# Reshaping a nanobody against a HigB toxin

The starting design is a 123-residue nanobody that sits against its target, a bacterial HigB family toxin from a type II toxin-antitoxin system, mainly through its CDR3 loop. All structures and binding outcomes here are computer predictions, not measurements.

Target: MKSLTSPEFWKAYAALPKDSRTAARKAYHLWKQDPHHRSLRFQKRGRYWRICFGSGCRALAVAVPDGYLWFWIGKHDEYERLLKGS

Starting design: EVQLVESGGGLVQPGRSLTLSCAASGFTISDYEMGWYRQAPGKQRELVAAIDKSKTEYADSVKGRFTISRDNAKNSIYLQMNSLRPEDTALYYCAIIVRRGLFGKIRLTNHYWGQGTQVTVSS

A model of the two together, with the target as the first chain:
């Protein structure tokens, strides 16, 4: 199972506070070992897959043939706003 | 391993036709949106045609001249190019189209494509 990232993901990642970036790295390592770990809540939400981590953070991916492409990461409030505007 | 292999390019005169083929391996092509992209010298890569289940999409510059099709039994897509023009000269790529985006705007990405096949239209 591959984990791919887009340039937009890294731009959004860089904009996070240091604590959120640290939580993101921990969540990624856990997801690689056990994508169904309960704390991640890795679930399909419409056309996207989503994990929850840290204090109110989310990351979004789309499925690709051999894994997932992570294209966004951010805070819960921003995530909710983006879903309402889609 | 996911692979896409394009073929069918060549040098042709204006007004002639070509058929491009893309053979896919390592995944089932019918599960994904597939497309043809092209990149001419000095220009950005652009979407030419896309197919997702029964829906097709074409760039304005090729509508009425190009047709994308899919053969699920051969795990392949095709691009029939009719009435070719010098402006169609480009390196043509087959790709898996992944749509992602928010705020009602969908962004496309091409994480899986082959080496491309050259189409040259010259008198």
């Amino acid at each position: 199972m591959k984990s791919l990232t887009s340039p937009e993901f890294w731009k959004a990642y860089a904009a996070l506070p240091k604590d959120s970036r640290t939580a993101a790295r921990k969540a990624y390592h856990l997801w690689k070992q056990d994508p169904h770990h309960r704390s991640l809540r890795f679930q399909k939400r419409g056309r996207y897959w989503r994990i929850c981590f840290g204090s109110g953070c989310r990351a979004l991916a789309v499925a690709v043939p051999d894994g997932y492409l992570w294209f966004w990461i951010g805070k819960h409030d921003e995530y909710e706003r983006l879903l309402k505007g889609s | 391993e996911v692979q896409l292999v394009e073929s069918g390019g060549g040098l042709v005169q204006p007004g002639r036709s070509l058929t491009l083929s893309c053979a896919a391996s390592g995944f089932t092509i019918s599960d994904y949106e597939m497309g043809w992209y092209r990149q001419a010298p000095g220009k950005q890569r652009e979407l030419v045609a896309a197919i997702d289940k029964s829906k097709t999409e074409y760039a304005d510059s090729v509508k009425g001249r190009f047709t994308i099709s899919r053969d699920n039994a051969k795990n392949s897509i095709y691009l029939q190019m009719n009435s070719l023009r010098p402006e169609d000269t480009a390196l043509y790529y087959c790709a898996i189209i992944v749509r992602r985006g928010l705020f009602g705007k969908i962004r496309l990405t091409n994480h899986y494509w082959g080496q491309g096949t050259q189409v040259t239209v010259s008198s």

Numbering runs sequentially along each chain rather than by an antibody scheme, and residues are the binder's unless marked as the target's.

Phe27 and Tyr32 of CDR1 join Ile96 and Tyr112 of CDR3 around target Pro65, in a loop. Arg100 forms a salt bridge with target Glu8, while Leu102 and Phe103 rest against target Leu82, on a helix.

Each design modifies the template, the best design so far. Its swaps carry forward only if predicted binding improves.

## Aspartate 52 to glutamate, glycine 101 to tyrosine

Would you expect this variant to bind less well than the template?

Prediction: No, comparable binding is expected.

Neither acid at 52 makes steady contact. Tyr101 keeps glycine's backbone hydrogen bond to target Tyr48 and leans on target Arg47, without evident benefit.

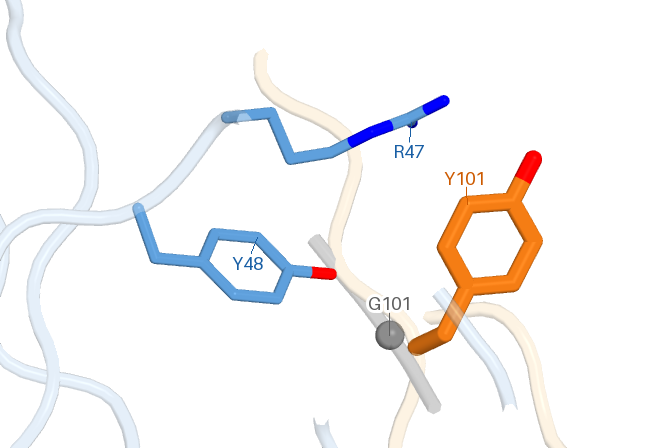
Glycine 101 to tyrosine beside target Arg47 and Tyr48, with the old residue gray, the new orange and the target's blue. Dashes in these pictures mark polar contacts in a single prediction; the text follows the consensus of the predictions, so the two can differ.

## Arginine 100 to valine, leucine 102 to glutamate

True or false: would these swaps favor binding?

Prediction: False; binding should be about the same.

Val100 gives up the salt bridge but still touches target Phe71. Glu102 leaves target Tyr48 and Leu82 for Ser86. The swaps may be harmless individually or may offset each other.

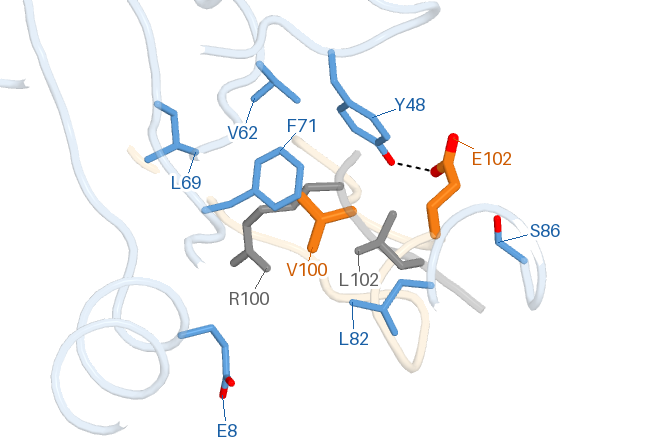
Arginine 100 to valine and leucine 102 to glutamate, with target Glu8, Tyr48, Phe71, Leu82 and Ser86.

## Tyrosine 32 to phenylalanine, glycine 101 to tyrosine, phenylalanine 103 to tyrosine, arginine 107 to lysine

Is it true that this design no longer binds as well as the template?

Prediction: False; it is modelled to bind better.

Tyr103's hydroxyl adds hydrogen bonds to target Trp72 and Glu78, and Phe32 extends its contact to target Ala63. Positions 101 and 107 keep their contacts. The new bonds plausibly help, though no swap is isolated. All four enter the template.

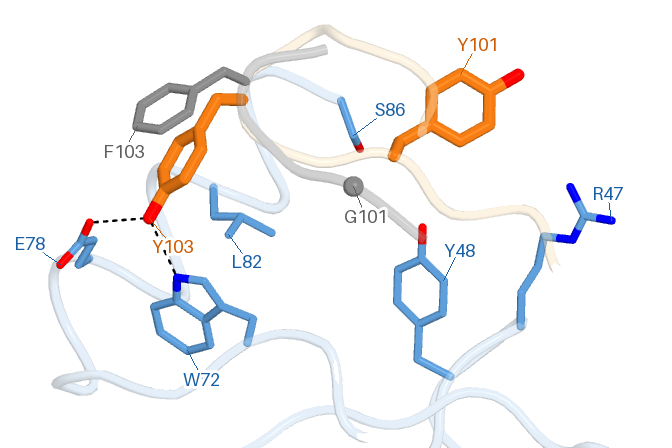
Phenylalanine 103 to tyrosine and glycine 101 to tyrosine near target Tyr48, Trp72 and Glu78, with the old binder overlaid on the new pose.

## Arginine 100 to valine, threonine 109 to leucine

What happens to complex formation?

Prediction: It is predicted to be favored.

Val100 trades the salt bridge for contact with target Val62. Threonine touches target Leu69, but Leu109 also reaches target Ser6 and Phe71. Greasy side chains probably suit this largely hydrophobic strand surface. Both swaps stay.

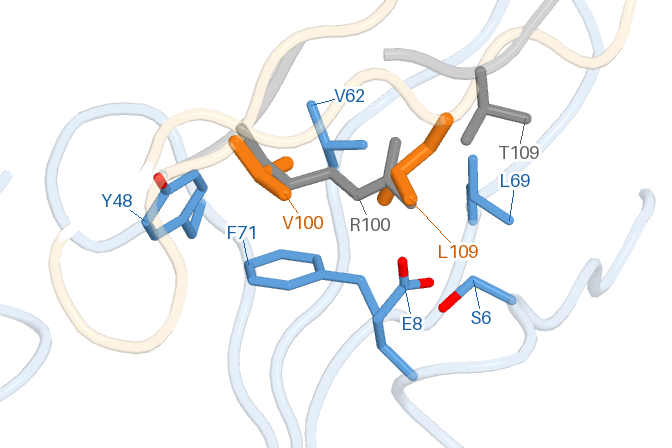
Arginine 100 to valine and threonine 109 to leucine, with target Val62, Leu69 and Phe71.

## Phenylalanine 32 to tyrosine, valine 98 to isoleucine, lysine 107 to arginine, leucine 109 to valine

Should we anticipate weaker binding?

Prediction: Yes, weaker binding is anticipated.

The shorter Val109 loses target Phe71, Tyr32 loses target Val64, and position 98 still only grazes the surface. Arg107 gains a salt bridge to target Glu8, apparently too little to offset the lost packing.

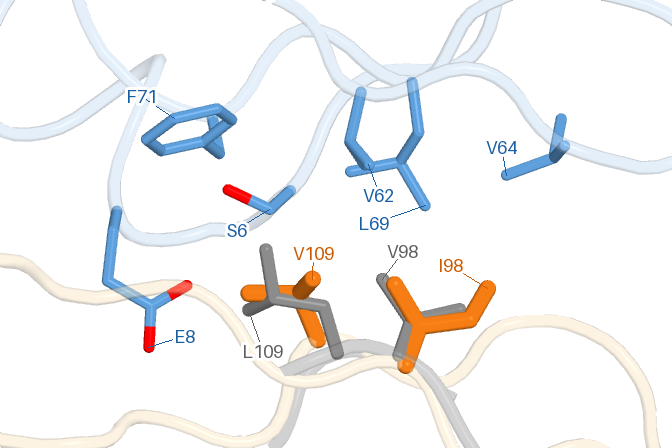
Leucine 109 to valine and valine 98 to isoleucine, with target Val62, Val64, Leu69 and Phe71.

## Isoleucine 29 to valine, isoleucine 106 to valine, lysine 107 to arginine

True or false: would this trio improve binding?

Prediction: False; computed binding is essentially unchanged.

Positions 29 and 106 lack steady contact before and after. Arg107 turns a glancing touch on target Glu8 into a salt bridge, which seems worth little here.

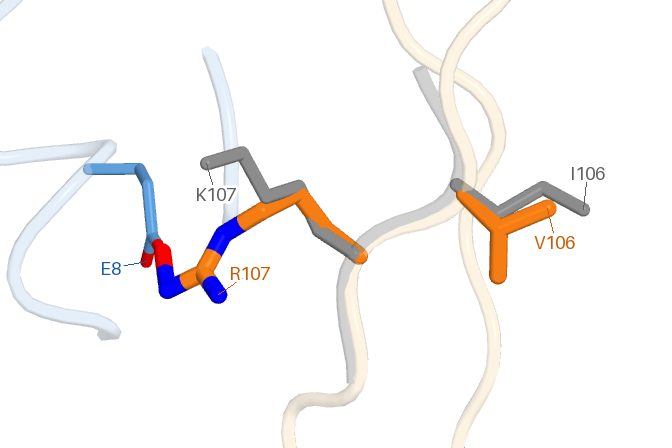
Lysine 107 to arginine and isoleucine 106 to valine, with target Glu8.

## Phenylalanine 27 to glutamine, isoleucine 96 to asparagine, leucine 102 to aspartate, lysine 107 to asparagine

Is it true that binding now falls short of the template's?

Prediction: True, it is predicted to be far weaker.

No reliable pose emerges, so the new contacts are unknown. In the template, Phe27 and Ile96 cover target Pro65, Leu102 meets target Phe71 and Trp72, and Lys107 brushes target Glu8. Making those hydrophobic side chains polar likely removes important packing.

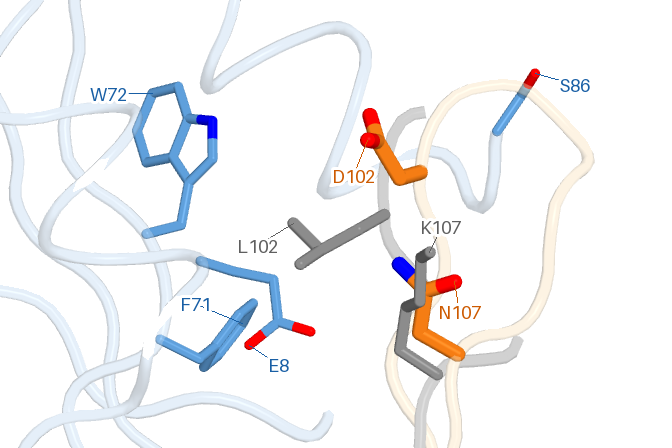
Leucine 102 to aspartate and lysine 107 to asparagine, with target Glu8, Phe71 and Trp72.

## Tyrosine 101 to phenylalanine, tyrosine 112 to phenylalanine

How does complex formation respond?

Prediction: It is computed to be disfavored.

Phe101 keeps the backbone bond and touches target Gly85 and Ser86. Phe112 loses both the hydrogen bond to target Asp66 and the packing along that loop, suggesting that the hydroxyl holds the ring in place.

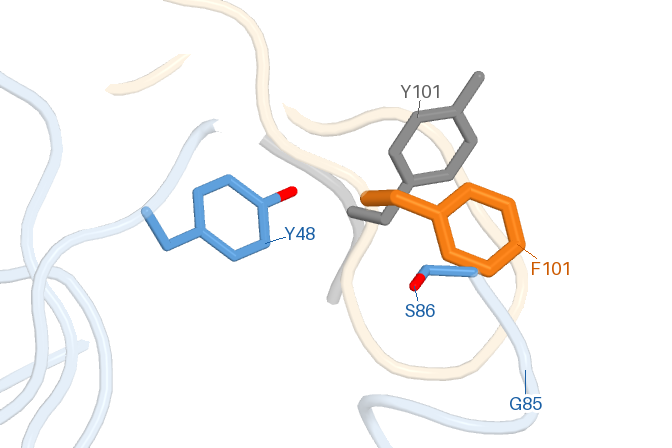
Tyrosine 101 to phenylalanine, with target Tyr48, Gly85 and Ser86.

## Serine 54 to aspartate, leucine 102 to isoleucine, histidine 111 to asparagine

Would you expect this design to bind less well?

Prediction: Yes, weaker binding is expected.

Ile102 keeps target Phe71 but loses target Glu8 and Trp72, perhaps because it branches closer to the backbone. Asn111 only skims target Leu4, where histidine rests more fully. Position 54 stays out of contact.

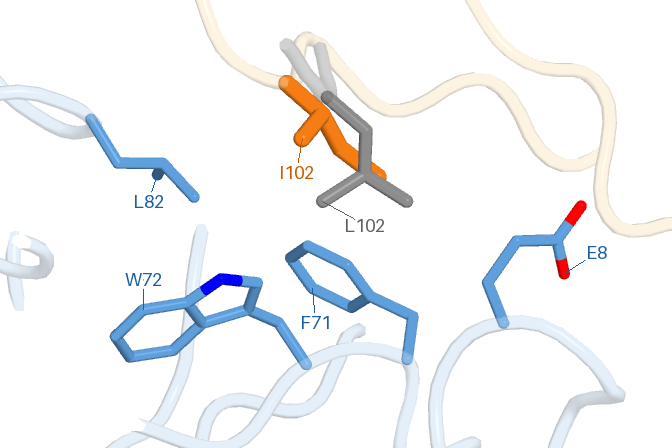
Leucine 102 to isoleucine, with target Glu8, Phe71, Trp72 and Leu82.

## Valine 98 to isoleucine, isoleucine 106 to proline

True or false: would this pair favor binding?

Prediction: True, modelled binding improves.

The larger Ile98 settles against target Val64, which valine only grazes. Position 106 still makes no steady contact, but Gly104 gains a backbone-to-backbone hydrogen bond with target Gly85, so proline may help by shaping the loop. Both swaps join the template.

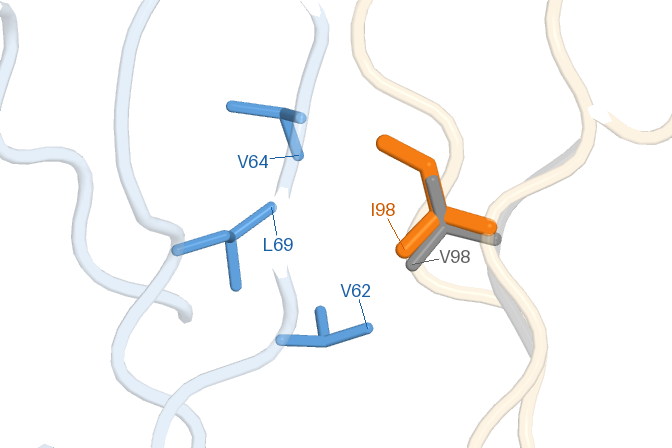
Valine 98 to isoleucine, with target Val62, Val64 and Leu69.

## Valine 100 to tryptophan, tyrosine 101 to leucine, leucine 109 to phenylalanine

Is it true that this variant no longer matches the template?

Prediction: False; it should bind about as well.

Trp100 adds target Leu69, while Phe109 trades target Ser6 and Phe71 for Leu4. Leu101 keeps its backbone bond but leaves target Arg47 and Ser86, and Gly104's bond disappears. The strand surface seems to accept extra bulk without a net gain.

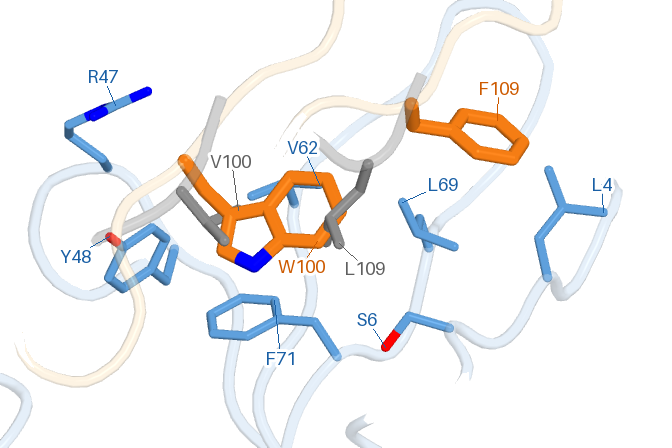
Valine 100 to tryptophan and leucine 109 to phenylalanine, with target Leu4, Tyr48, Leu69 and Phe71.

## Tyrosine 101 to leucine, tyrosine 112 to lysine

What do these swaps do to complex formation?

Prediction: It is predicted to be strongly disfavored.

Lys112 abandons tyrosine's contacts with target Val64, Pro65 and Asp66 and lies near target Lys2, a like charge. Leu101 retains its backbone bond and is tolerated in the previous design, making lysine the likelier cause.

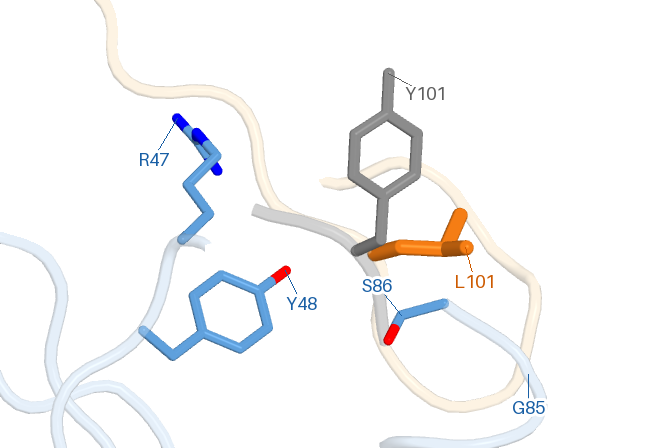
Tyrosine 101 to leucine, with target Arg47, Tyr48 and Ser86.

## Phenylalanine 32 to tyrosine, tyrosine 101 to asparagine, lysine 107 to arginine, leucine 109 to isoleucine

Should we anticipate poorer binding than the template's?

Prediction: Yes, poorer binding is anticipated.

Ile109 loses target Ser6 and Phe71, and Val100 loses target Val62. Asn101 gains a hydrogen bond to target Gly85 as Gly104 loses its own. Tyr32 keeps its contacts, and Arg107 preserves the salt bridge that Lys107 now makes to target Glu8. Thinner packing on the strands is a plausible explanation.

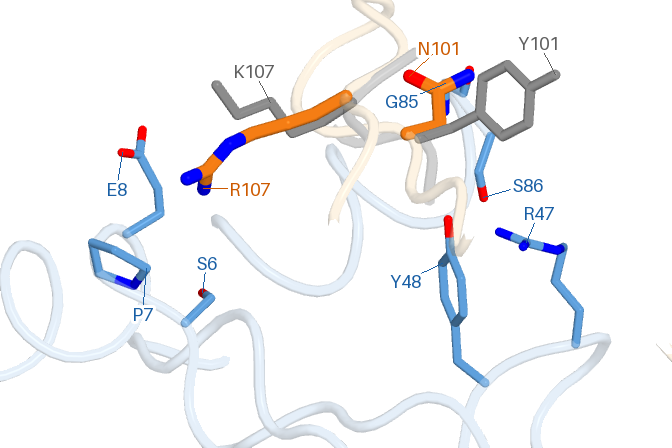
Tyrosine 101 to asparagine and lysine 107 to arginine, with target Glu8, Tyr48 and Gly85.

## Aspartate 52 to glutamate, leucine 108 to valine, asparagine 110 to lysine

True or false: would these swaps strengthen binding?

Prediction: True, stronger binding is computed.

None of these positions steadily touches the target in the template. Now Glu52 forms a salt bridge with target Arg47 and Lys110 lies against target Leu4, while Val108 stays clear. Longer reach may outweigh lost contacts with target Trp72, though Glu52 makes no bridge in the first design, so context seems to matter. All three swaps are kept.

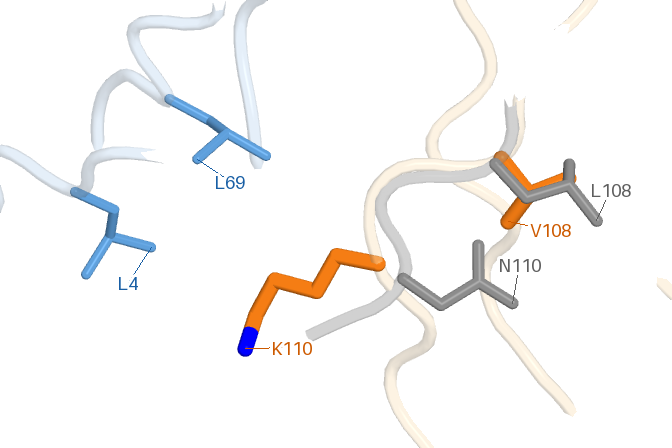
Asparagine 110 to lysine and leucine 108 to valine, with target Leu4 and Leu69.

## Lysine 107 to leucine, leucine 109 to phenylalanine

Is it true that the binder no longer holds on as well?

Prediction: True, it is modelled to bind less well.

Uncharged Leu107 loses the salt bridge to target Glu8. Phe109 keeps leucine's contacts and adds target Ser6 and Glu8, so the missing charge is the likelier cost.

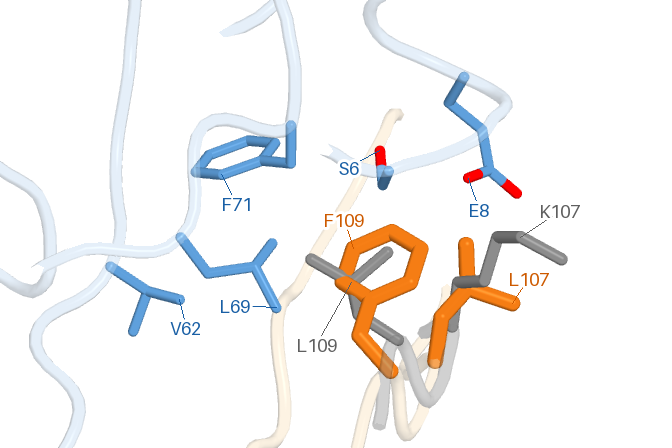
Leucine 109 to phenylalanine and lysine 107 to leucine, with target Ser6, Glu8, Leu69 and Phe71.

## Phenylalanine 32 to glutamate, leucine 102 to aspartate, tyrosine 103 to isoleucine

How does complex formation fare?

Prediction: It is expected to be heavily disfavored.

Glu32 leaves target Val64 and Pro65, Asp102 loses target Phe71 and scarcely reaches target Leu82, and Ile103 loses tyrosine's hold on target Glu78, Arg81 and Leu82. Disturbing several patches together probably explains the size of the drop.

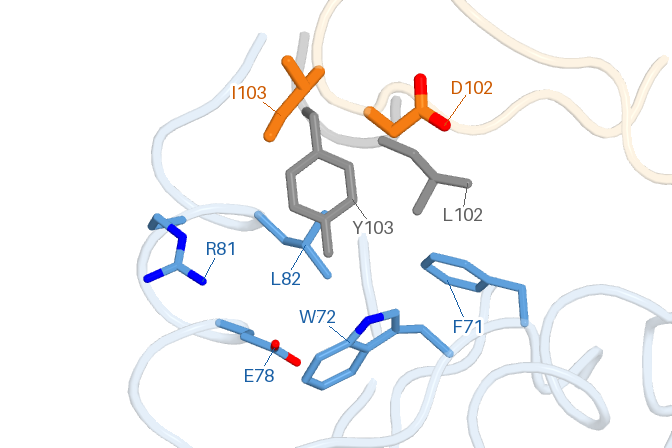
Tyrosine 103 to isoleucine and leucine 102 to aspartate, with target Phe71, Glu78, Arg81 and Leu82.

## Glutamate 52 to tyrosine, valine 100 to serine, leucine 109 to lysine

Would you expect weaker binding here?

Prediction: Yes, far weaker binding is expected.

The binder adopts a different pose. Tyr52 meets target Glu8 instead of Arg47, Ser100 moves to target Leu4 and Thr5, and Lys109 has no steady partner. Polar replacements likely cannot hold the hydrophobic surface around target Phe71.

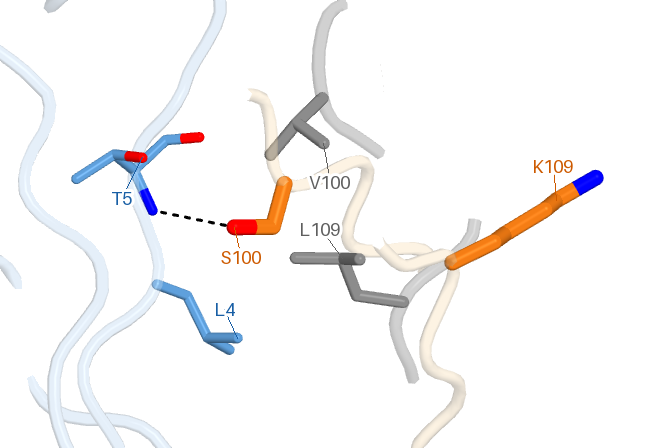
Valine 100 to serine and leucine 109 to lysine, with target Leu4 and Thr5 and the old binder overlaid on the new pose.

## Tyrosine 103 to phenylalanine, leucine 109 to glutamate

True or false: would these swaps favor binding?

Prediction: False; they are predicted to disfavor it sharply.

Phe103 still touches target Arg81 and Leu82 but cannot hydrogen bond to target Glu78. Glu109 leaves target Leu69 and Phe71, probably because burying a charge there is costly. Gly104's bond and Lys107's salt bridge also vanish.

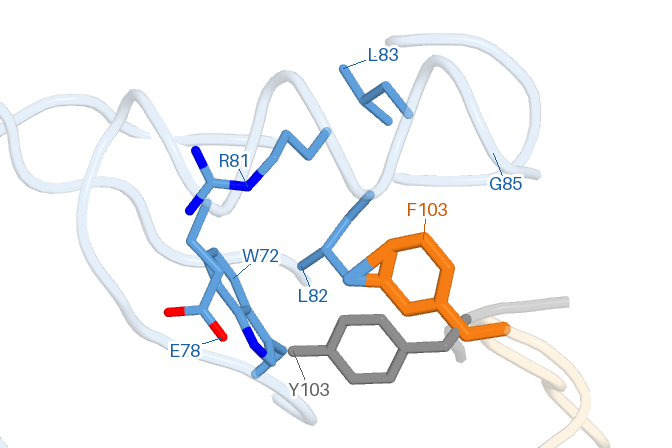
Tyrosine 103 to phenylalanine, with target Glu78, Arg81 and Leu82.

## What this target wants

The best design is the one that adds Glu52, Val108 and Lys110 to the earlier Phe32, Ile98, Val100, Tyr101, Tyr103, Pro106, Lys107 and Leu109. It is predicted to bind far better than the start, with a confidently modelled interface.

Final design: EVQLVESGGGLVQPGRSLTLSCAASGFTISDFEMGWYRQAPGKQRELVAAIEKSKTEYADSVKGRFTISRDNAKNSIYLQMNSLRPEDTALYYCAIIIRVYLYGKPKVLKHYWGQGTQVTVSS

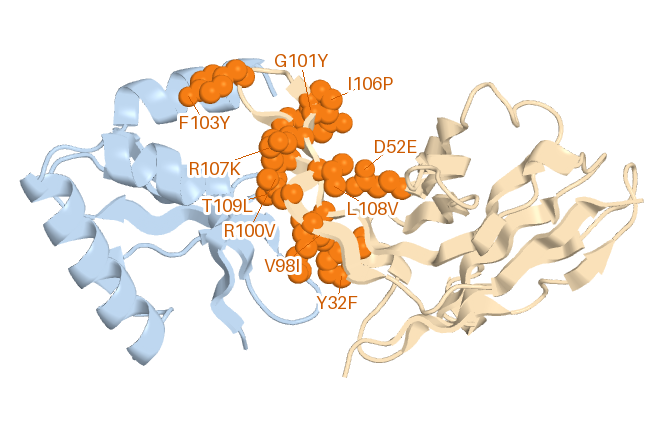
The final complex, with the target pale blue, the binder pale orange and side chains that differ from the start as orange spheres.

The predictions favor hydrophobic cover for the target's strands and neighboring loop, supplied by Ile98, Val100, Leu102 and Leu109. Around target Pro65 they favor Phe27, Phe32, Ile96 and Tyr112. Tyrosine suits 103 and 112, where it combines ring packing with hydrogen bonds to target Glu78 and Asp66, respectively.

Glu52 and Lys107 complement target Arg47 and Glu8, although an added salt bridge does not always help. Position 101 bonds through its backbone and appears more forgiving.

Because the swaps come in groups, individual preferences remain inferences. Still, the predictions argue against charge at 109 or 112, valine or isoleucine at 109, removing the hydroxyls at 103 and 112, and making several hydrophobic contact residues polar at once.